The target is a bacterial YCII-related domain-containing protein.

Target sequence: MKYLLLVYHNEEAFAKMSEAVRSDMLAESIRLCHELHATGQYVHASPLQPTSTATCVHVRHGTRSITDGPFIETREQLAGYFLIDARDLDDAIAVAGRIPGARIGTVEIRPVRTVPALPNE

Starting nanobody, numbered sequentially along the chain: EVQLLESGGGLVQPGGSLRLSCAASGRSIIIYDLAWFRQAPGKERELVSEIGPLFSIKYADSVKGRFTISRDNSKNTLYLQMNSLKPEDTAVYYCNARLFFGGSRYDYWGQGTLVTVSS

Structure prediction before any mutation:
């Protein structure tokens, strides 16, 4: 079953960490991806650029509106994701606990809904 | 912070093979996008192949099916296996490591290794 693991942290606190610490966390996440791939559980993962690079689009009554930056202020911001194939929620929780971002923020686990009509790559 | 040193270039006949290596030092390459670029005399530097920190690989159309990029994070080394070499492949080959993370761009280059494909 596929699960989306959404990694949240406080961007300001993260930026105050040394580059070495941030780079080590990224390296740890990449090693986790390789381990997941070796067990057939890896589908995709990536860190995201900061919320300052975000673009938001609304369409209301046929009128399109575009704004820069995130659409809402939050205590923790979406910083990355893992898409995995796990046996069950307990297995997904075990994977989420190995994500370095879980130590400085929150990992939200969402089961992915199967839609057979979607295109395959 | 990251130093890159290419090796394995040389003179080879058309149809021959070479394996380029790029040894990295200073920091682990595990987080970087790694690439080979080449520059022939009088031409602009061009991308040959790129390999991400995860499972993405790209090749220039001119080298697809002939060249294979790989990385070994445990040896901190990037490779380029070049098969079926042509005179058009003659160039200086550069190793590149890039990271765009946290709003900052990091871009490191080696000094290059010469590949000459000639009869």
């Amino acid at each position: 079953m596929k699960y989306l693991l959404l990694v949240y942290h406080n961007e300001e606190a993260f930026a105050k960490m040394s580059e070495a610490v941030r780079s080590d966390m990224l390296a740890e996440s990449i090693r986790l991806c390789h381990e997941l791939h070796a067990t057939g559980q890896y589908v995709h993962a990536s860190p995201l650029q900061p919320t300052s690079t975000a673009t938001c689009v609304h369409v209301r009554h046929g009128t399109r509106s575009i704004t820069d930056g995130p659409f809402i202020e939050t205590r923790e911001q979406l910083a990355g994701y893992f898409l995995i194939d796990a046996r069950d929620l307990d297995d997904a929780i075990a994977v989420a606990g190995r994500i370095p971002g879980a130590r400085i923020g929150t990992v939200e686990i969402r089961p992915v809904r199967t839609v057979p009509a979607l295109p395959n790559e | 912070e990251v130093q890159l040193l290419e090796s394995g270039g040389g003179l080879v006949q058309p149809g021959g093979s070479l394996r380029l290596s790029c040894a990295a030092s200073g920091r682990s390459i595990i987080i970087y996008d790694l690439a080979w670029f080449r520059q022939a005399p009088g031409k602009e530097r061009e991308l040959v192949s790129e390999i991400g920190p995860l499972f993405s690989i790209k090749y220039a159309d001119s080298v697809k099916g002939r060249f294979t990029i790989s990385r070994d994070n445990s040896k901190n080394t990037l490779y380029l296996q070049m098969n079926s070499l042509k005179p058009e492949d003659t160039a200086v080959y550069y190793c590149n490591a890039r990271l765009f993370f946290g709003g900052s761009r990091y871009d490191y280059w080696g000094q290059g290794t010469l590949v000459t494909v000639s009869s």

All structures and changes in binding described here are computational predictions, not measurements.

## Round 1

With I31H+F101V, predicted binding is sharply reduced. In the parent, CDR1 residue I31 lies against the target's helical S23, L26, A27 and I30, while F101 in CDR3 covers target R22 and L26. The variant cannot be placed reliably. A polar ring at 31 or a shorter side chain at 101 could each spoil this largely nonpolar contact.

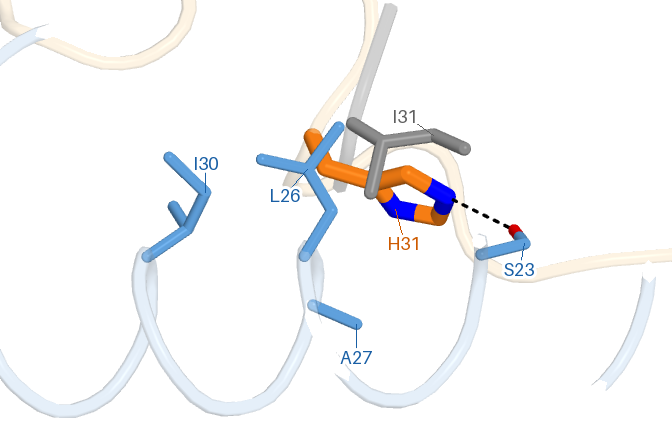
I31H beside target S23, L26, A27 and I30, with the old side chain gray, the new one orange and target residues blue. In every panel, a dashed line is a polar contact in that particular model; the text counts only contacts that most of the models share.

## Round 2

F55L reduces predicted binding. The CDR2 phenylalanine rests against target H34, H37 and Y42, whereas leucine makes no consistent contact. Leucine is also hydrophobic, so the loss probably reflects the reach and flat face that phenylalanine offers these target rings.

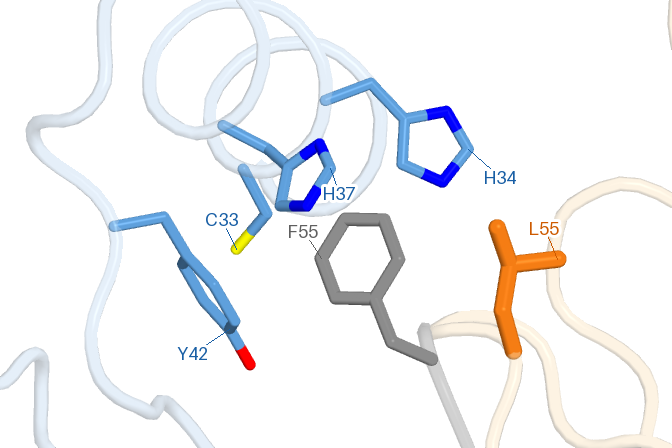
F55L with target C33, H34, H37 and Y42.

## Round 3

F100D leaves predicted binding essentially unchanged. Both phenylalanine and aspartate at this CDR3 position only graze Q49, in a target loop, which may be why such different side chains are interchangeable here. The starting design remains the parent.

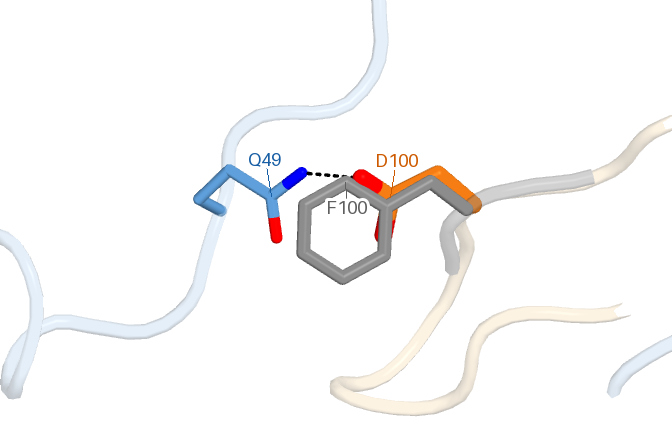
F100D with target Q49.

## Round 4

Predicted binding is greatly reduced by L54M+L99I. The parent's L54, in CDR2, sits against target I30 and C33, while L99 in CDR3 has no lasting contact. The variant has no dependable binding mode. Flexible methionine may fit less snugly than leucine, or isoleucine may disturb CDR3; the effects cannot be separated.

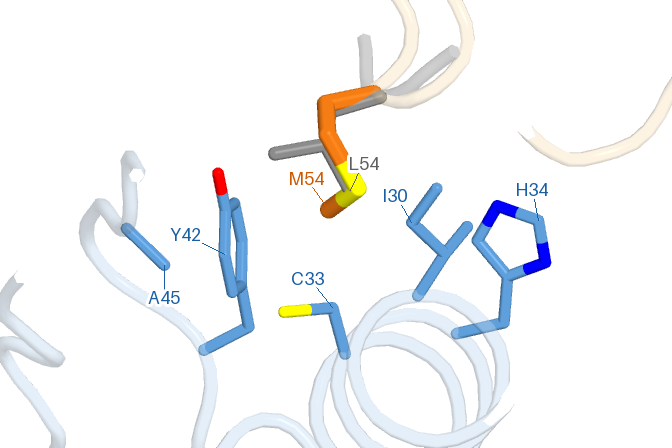
L54M with target I30, C33, H34, Y42 and A45.

## Round 5

The CDR1 mutation I30S reduces predicted binding. The binder's isoleucine lies along target A27, I30 and R31, but serine only brushes target A27 and I30. A small polar side chain probably leaves too much of this helix surface uncovered.

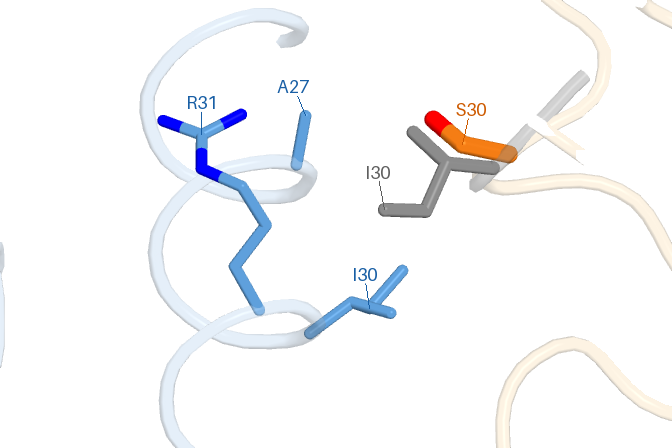
Binder I30S with target A27, I30 and R31.

## Round 6

For F55Y+F100W, predicted binding is strongly reduced. No reliable complex remains in which to follow the binder's F55 contacts with target H34, H37 and Y42, or F100's light touch on target Q49. Both mutations keep an aromatic ring but add size and a polar group, and either might crowd the interface.

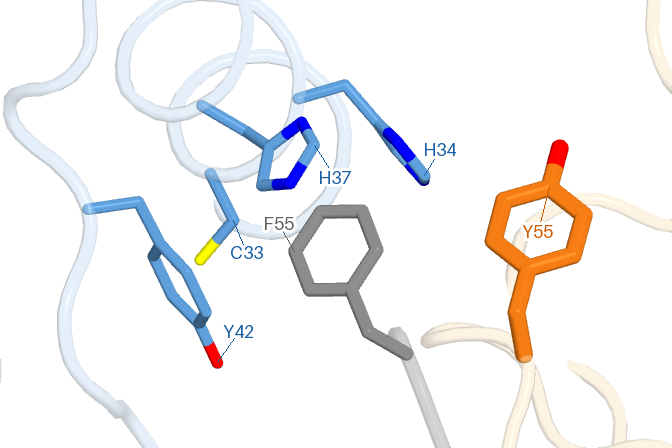
F55Y with target C33, H34, H37 and Y42.

## Round 7

G102Y improves predicted binding. The CDR3 glycine has no side chain and no regular contact, whereas tyrosine reaches target F14 and A15 in a helix and P50 in a loop. Its ring probably helps by covering more nonpolar surface. This variant becomes the parent.

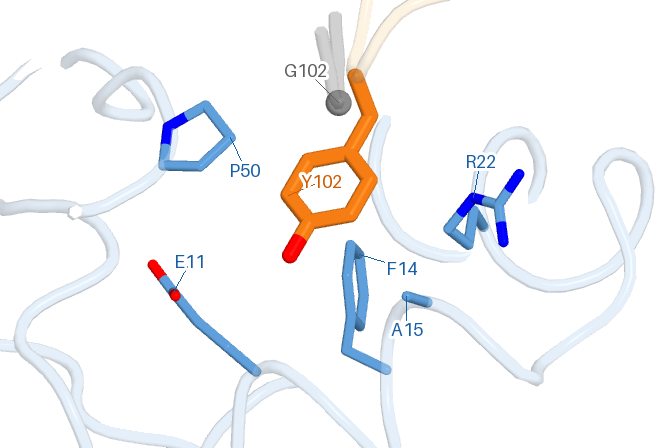
G102Y with target E11, F14, A15, R22 and P50.

## Round 8

P53K+L99Q leaves predicted binding much reduced. In CDR2, K53 keeps the proline's backbone hydrogen bond to target H34 and also leans on target I30. In CDR3, a faint contact between L99 and target L26 gives way to one between Q99 and target S23. These shifts do not explain the loss, though proline's rigidity or leucine's nonpolar bulk may help shape the loops.

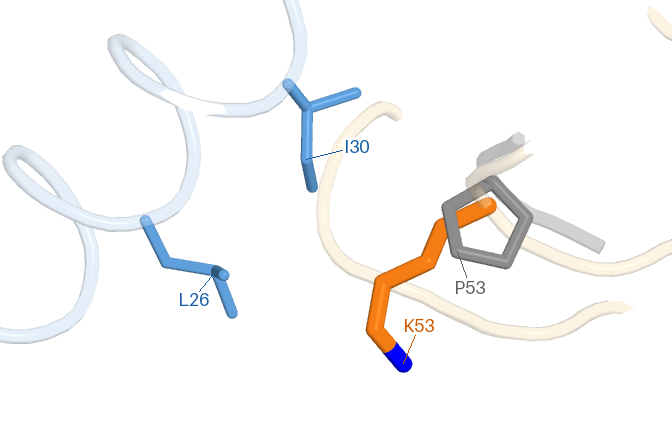
P53K with target L26 and I30.

## Round 9

With I30M+L54H, predicted binding is severely reduced. The parent's I30 covers target A27, I30 and R31, and its L54 meets target I30 and C33, but the variant cannot be positioned with confidence. Methionine stays nonpolar, while histidine brings polarity to a hydrophobic contact and is the likelier cause on chemistry alone.

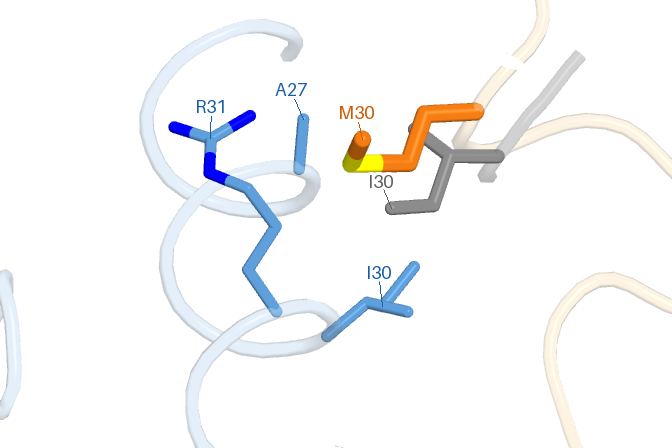
Binder I30M with target A27, I30 and R31.

## Round 10

F101L+Y106K reduces predicted binding. In CDR3, F101 spans target R22, L26 and the strand residue P47, whereas L101 meets target E19 instead. K106 replaces the tyrosine's hydrogen bond to E19 with a salt bridge, and binder I31 gains contact with target S23. The charge pair may not compensate for the lost ring contacts, though neither mutation is tested alone.

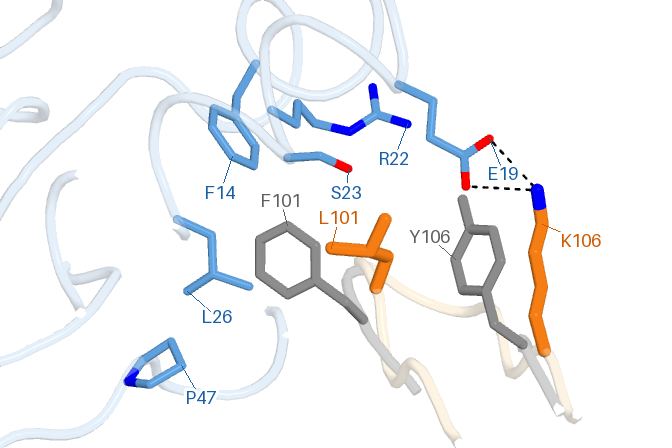
F101L+Y106K with target F14, E19, R22, S23, L26 and P47.

## Round 11

L54H alone greatly reduces predicted binding. Without the leucine against target I30 and C33, there is again no credible bound arrangement, suggesting that a polar ring suits this nonpolar spot poorly. L54H is enough to account for round 9, leaving the effect of I30M unknown.

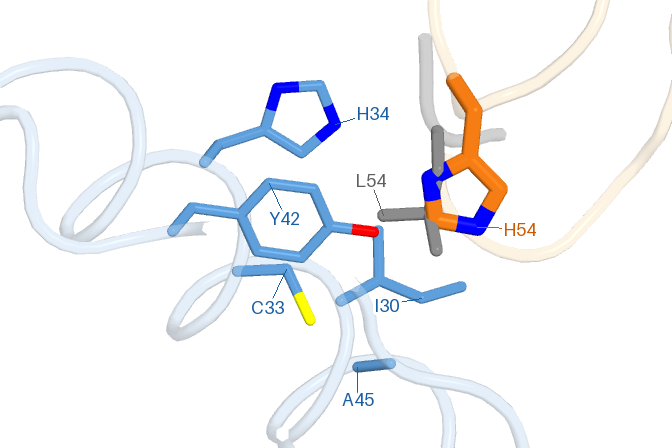
L54H with target I30, C33, H34, Y42 and A45.

## Round 12

Predicted binding is sharply reduced with P53V+F55P. The parent's CDR2 hydrogen-bonds to target H34 through the P53 backbone and sets F55 against target H34, H37 and Y42; the variant's placement is uncertain. Removing one proline and adding another may reshape the loop, in addition to taking away the ring at 55.

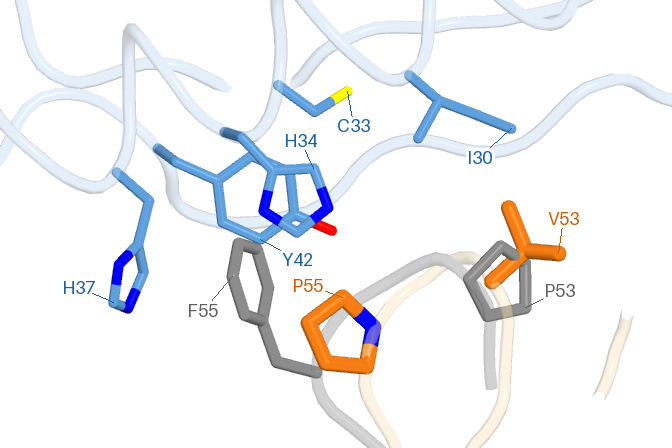
P53V+F55P, laid onto the parent's pose, with target I30, C33, H34, H37 and Y42.

## Round 13

F55L+S104N reduces predicted binding. Binder L55 keeps contact with target H34 but misses H37 and Y42. In CDR3, S104's hydrogen bond to target E19 is lost, and asparagine only skims target R22. The result agrees with F55L in round 2, so the cost of S104N, if any, is unclear.

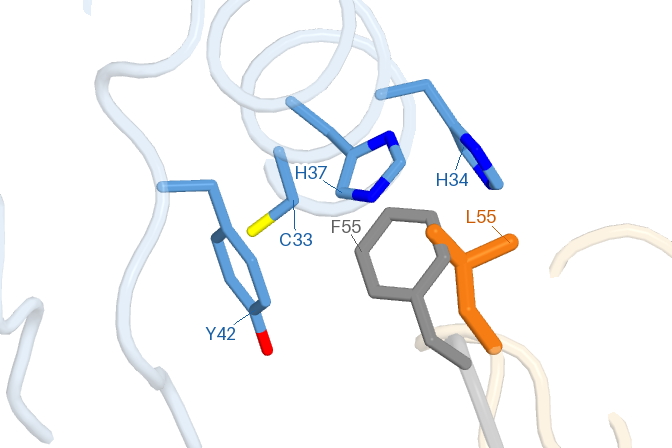
F55L with target C33, H34, H37 and Y42.

## Round 14

Predicted binding is improved by G103P+Y106L, both in CDR3. Neither glycine nor proline at 103 shows a persistent contact here, and L106 only grazes target E19, to which tyrosine hydrogen-bonds. Binder I31 gains target S23, but F101 loses target R22, and Y102 loses target F14 and A15. The contacts do not explain the gain; proline may stiffen the loop in a useful shape. Both mutations are carried forward.

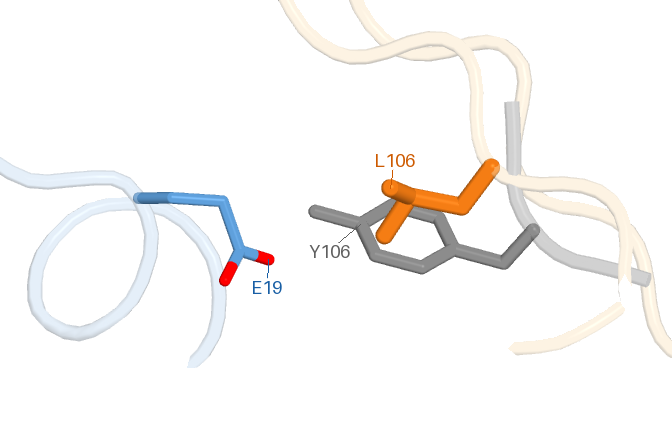
Y106L with target E19.

## Round 15

I30L+F100D improves predicted binding. The binder's L30 covers the same target A27, I30 and R31 as isoleucine. D100 hydrogen-bonds to target Q49, which phenylalanine only brushes, and binder F101 regains target R22. F100D was neutral on an earlier parent, but made no such bond there, so the gain could come from the leucine's shape, the new bond or both. The pair joins the parent.

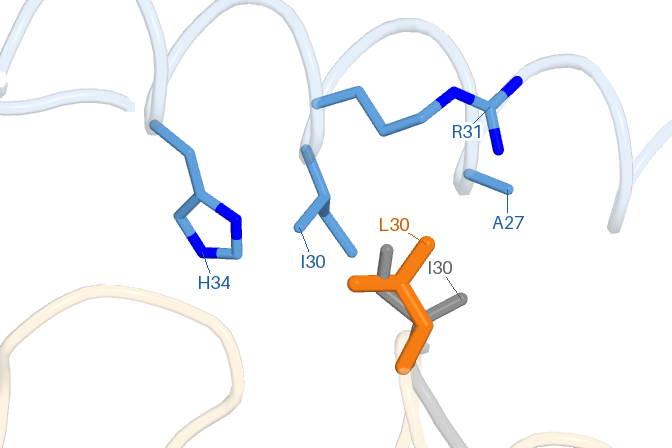
Binder I30L with target A27, I30, R31 and H34.

## Round 16

With Y102P+L106K, predicted binding is reduced. Binder P102 retains the tyrosine's contact with target P50 and adds a backbone hydrogen bond to target R22, while K106 turns a glancing contact with target E19 into a salt bridge. However, binder F101 shifts from target F14 and P47 toward E19 and S23, and P103 loses the contact it has with target A15 in this parent. The lost nonpolar contacts may outweigh the polar gains.

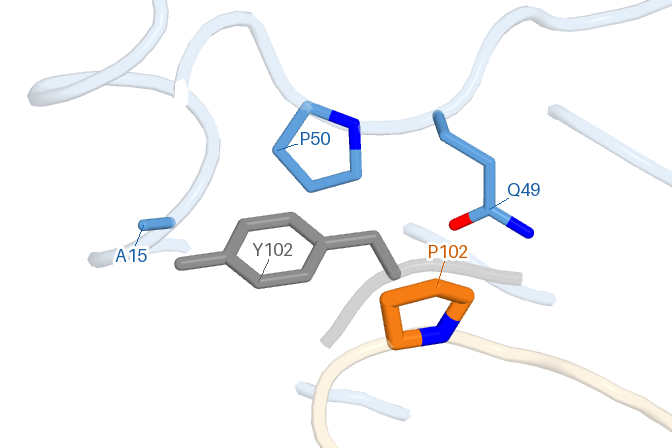
Y102P with target A15, Q49 and P50.

## What the target favors

The best design is the round 15 variant, carrying I30L+F100D+G102Y+G103P+Y106L. Its predicted binding is greatly improved over the start, and its interface is modelled with confidence.

Final sequence: EVQLLESGGGLVQPGGSLRLSCAASGRSILIYDLAWFRQAPGKERELVSEIGPLFSIKYADSVKGRFTISRDNSKNTLYLQMNSLKPEDTAVYYCNARLDFYPSRLDYWGQGTLVTVSS

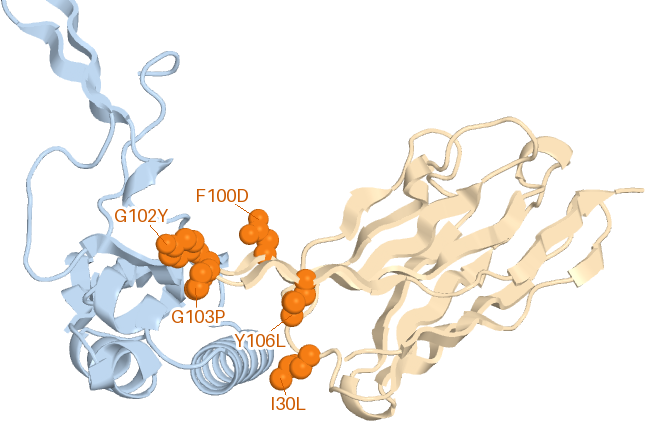
The whole final complex, with the target pale blue, the binder pale orange and side chains that differ from the start as orange spheres.

The predictions favor nonpolar coverage of the target's helical face. In CDR1, that means branched aliphatic residues at 30 and 31, lying over target L26, A27 and I30 and their neighbors. In CDR2, they favor L54 against target I30 and C33, and F55 against target H34, H37 and Y42. Binder P53 also seems worth keeping, although it and I31 are only changed alongside other residues.

In CDR3, the favored arrangement sets F101 against target F14, R22, L26 and P47, Y102 against P50, and P103 against A15 and R22. Polar links complete the final model: binder R27 forms a salt bridge with target E19, D100 hydrogen-bonds to Q49, and S104 to R22.

The predictions argue most directly against serine at binder position 30, histidine at 54 and leucine at 55. Both variants with a smaller residue at 101 also fare worse, as do both with lysine at 106, though always with a second mutation present. A new salt bridge to target E19 is not expected to repay the loss of the nonpolar contacts made by binder F101.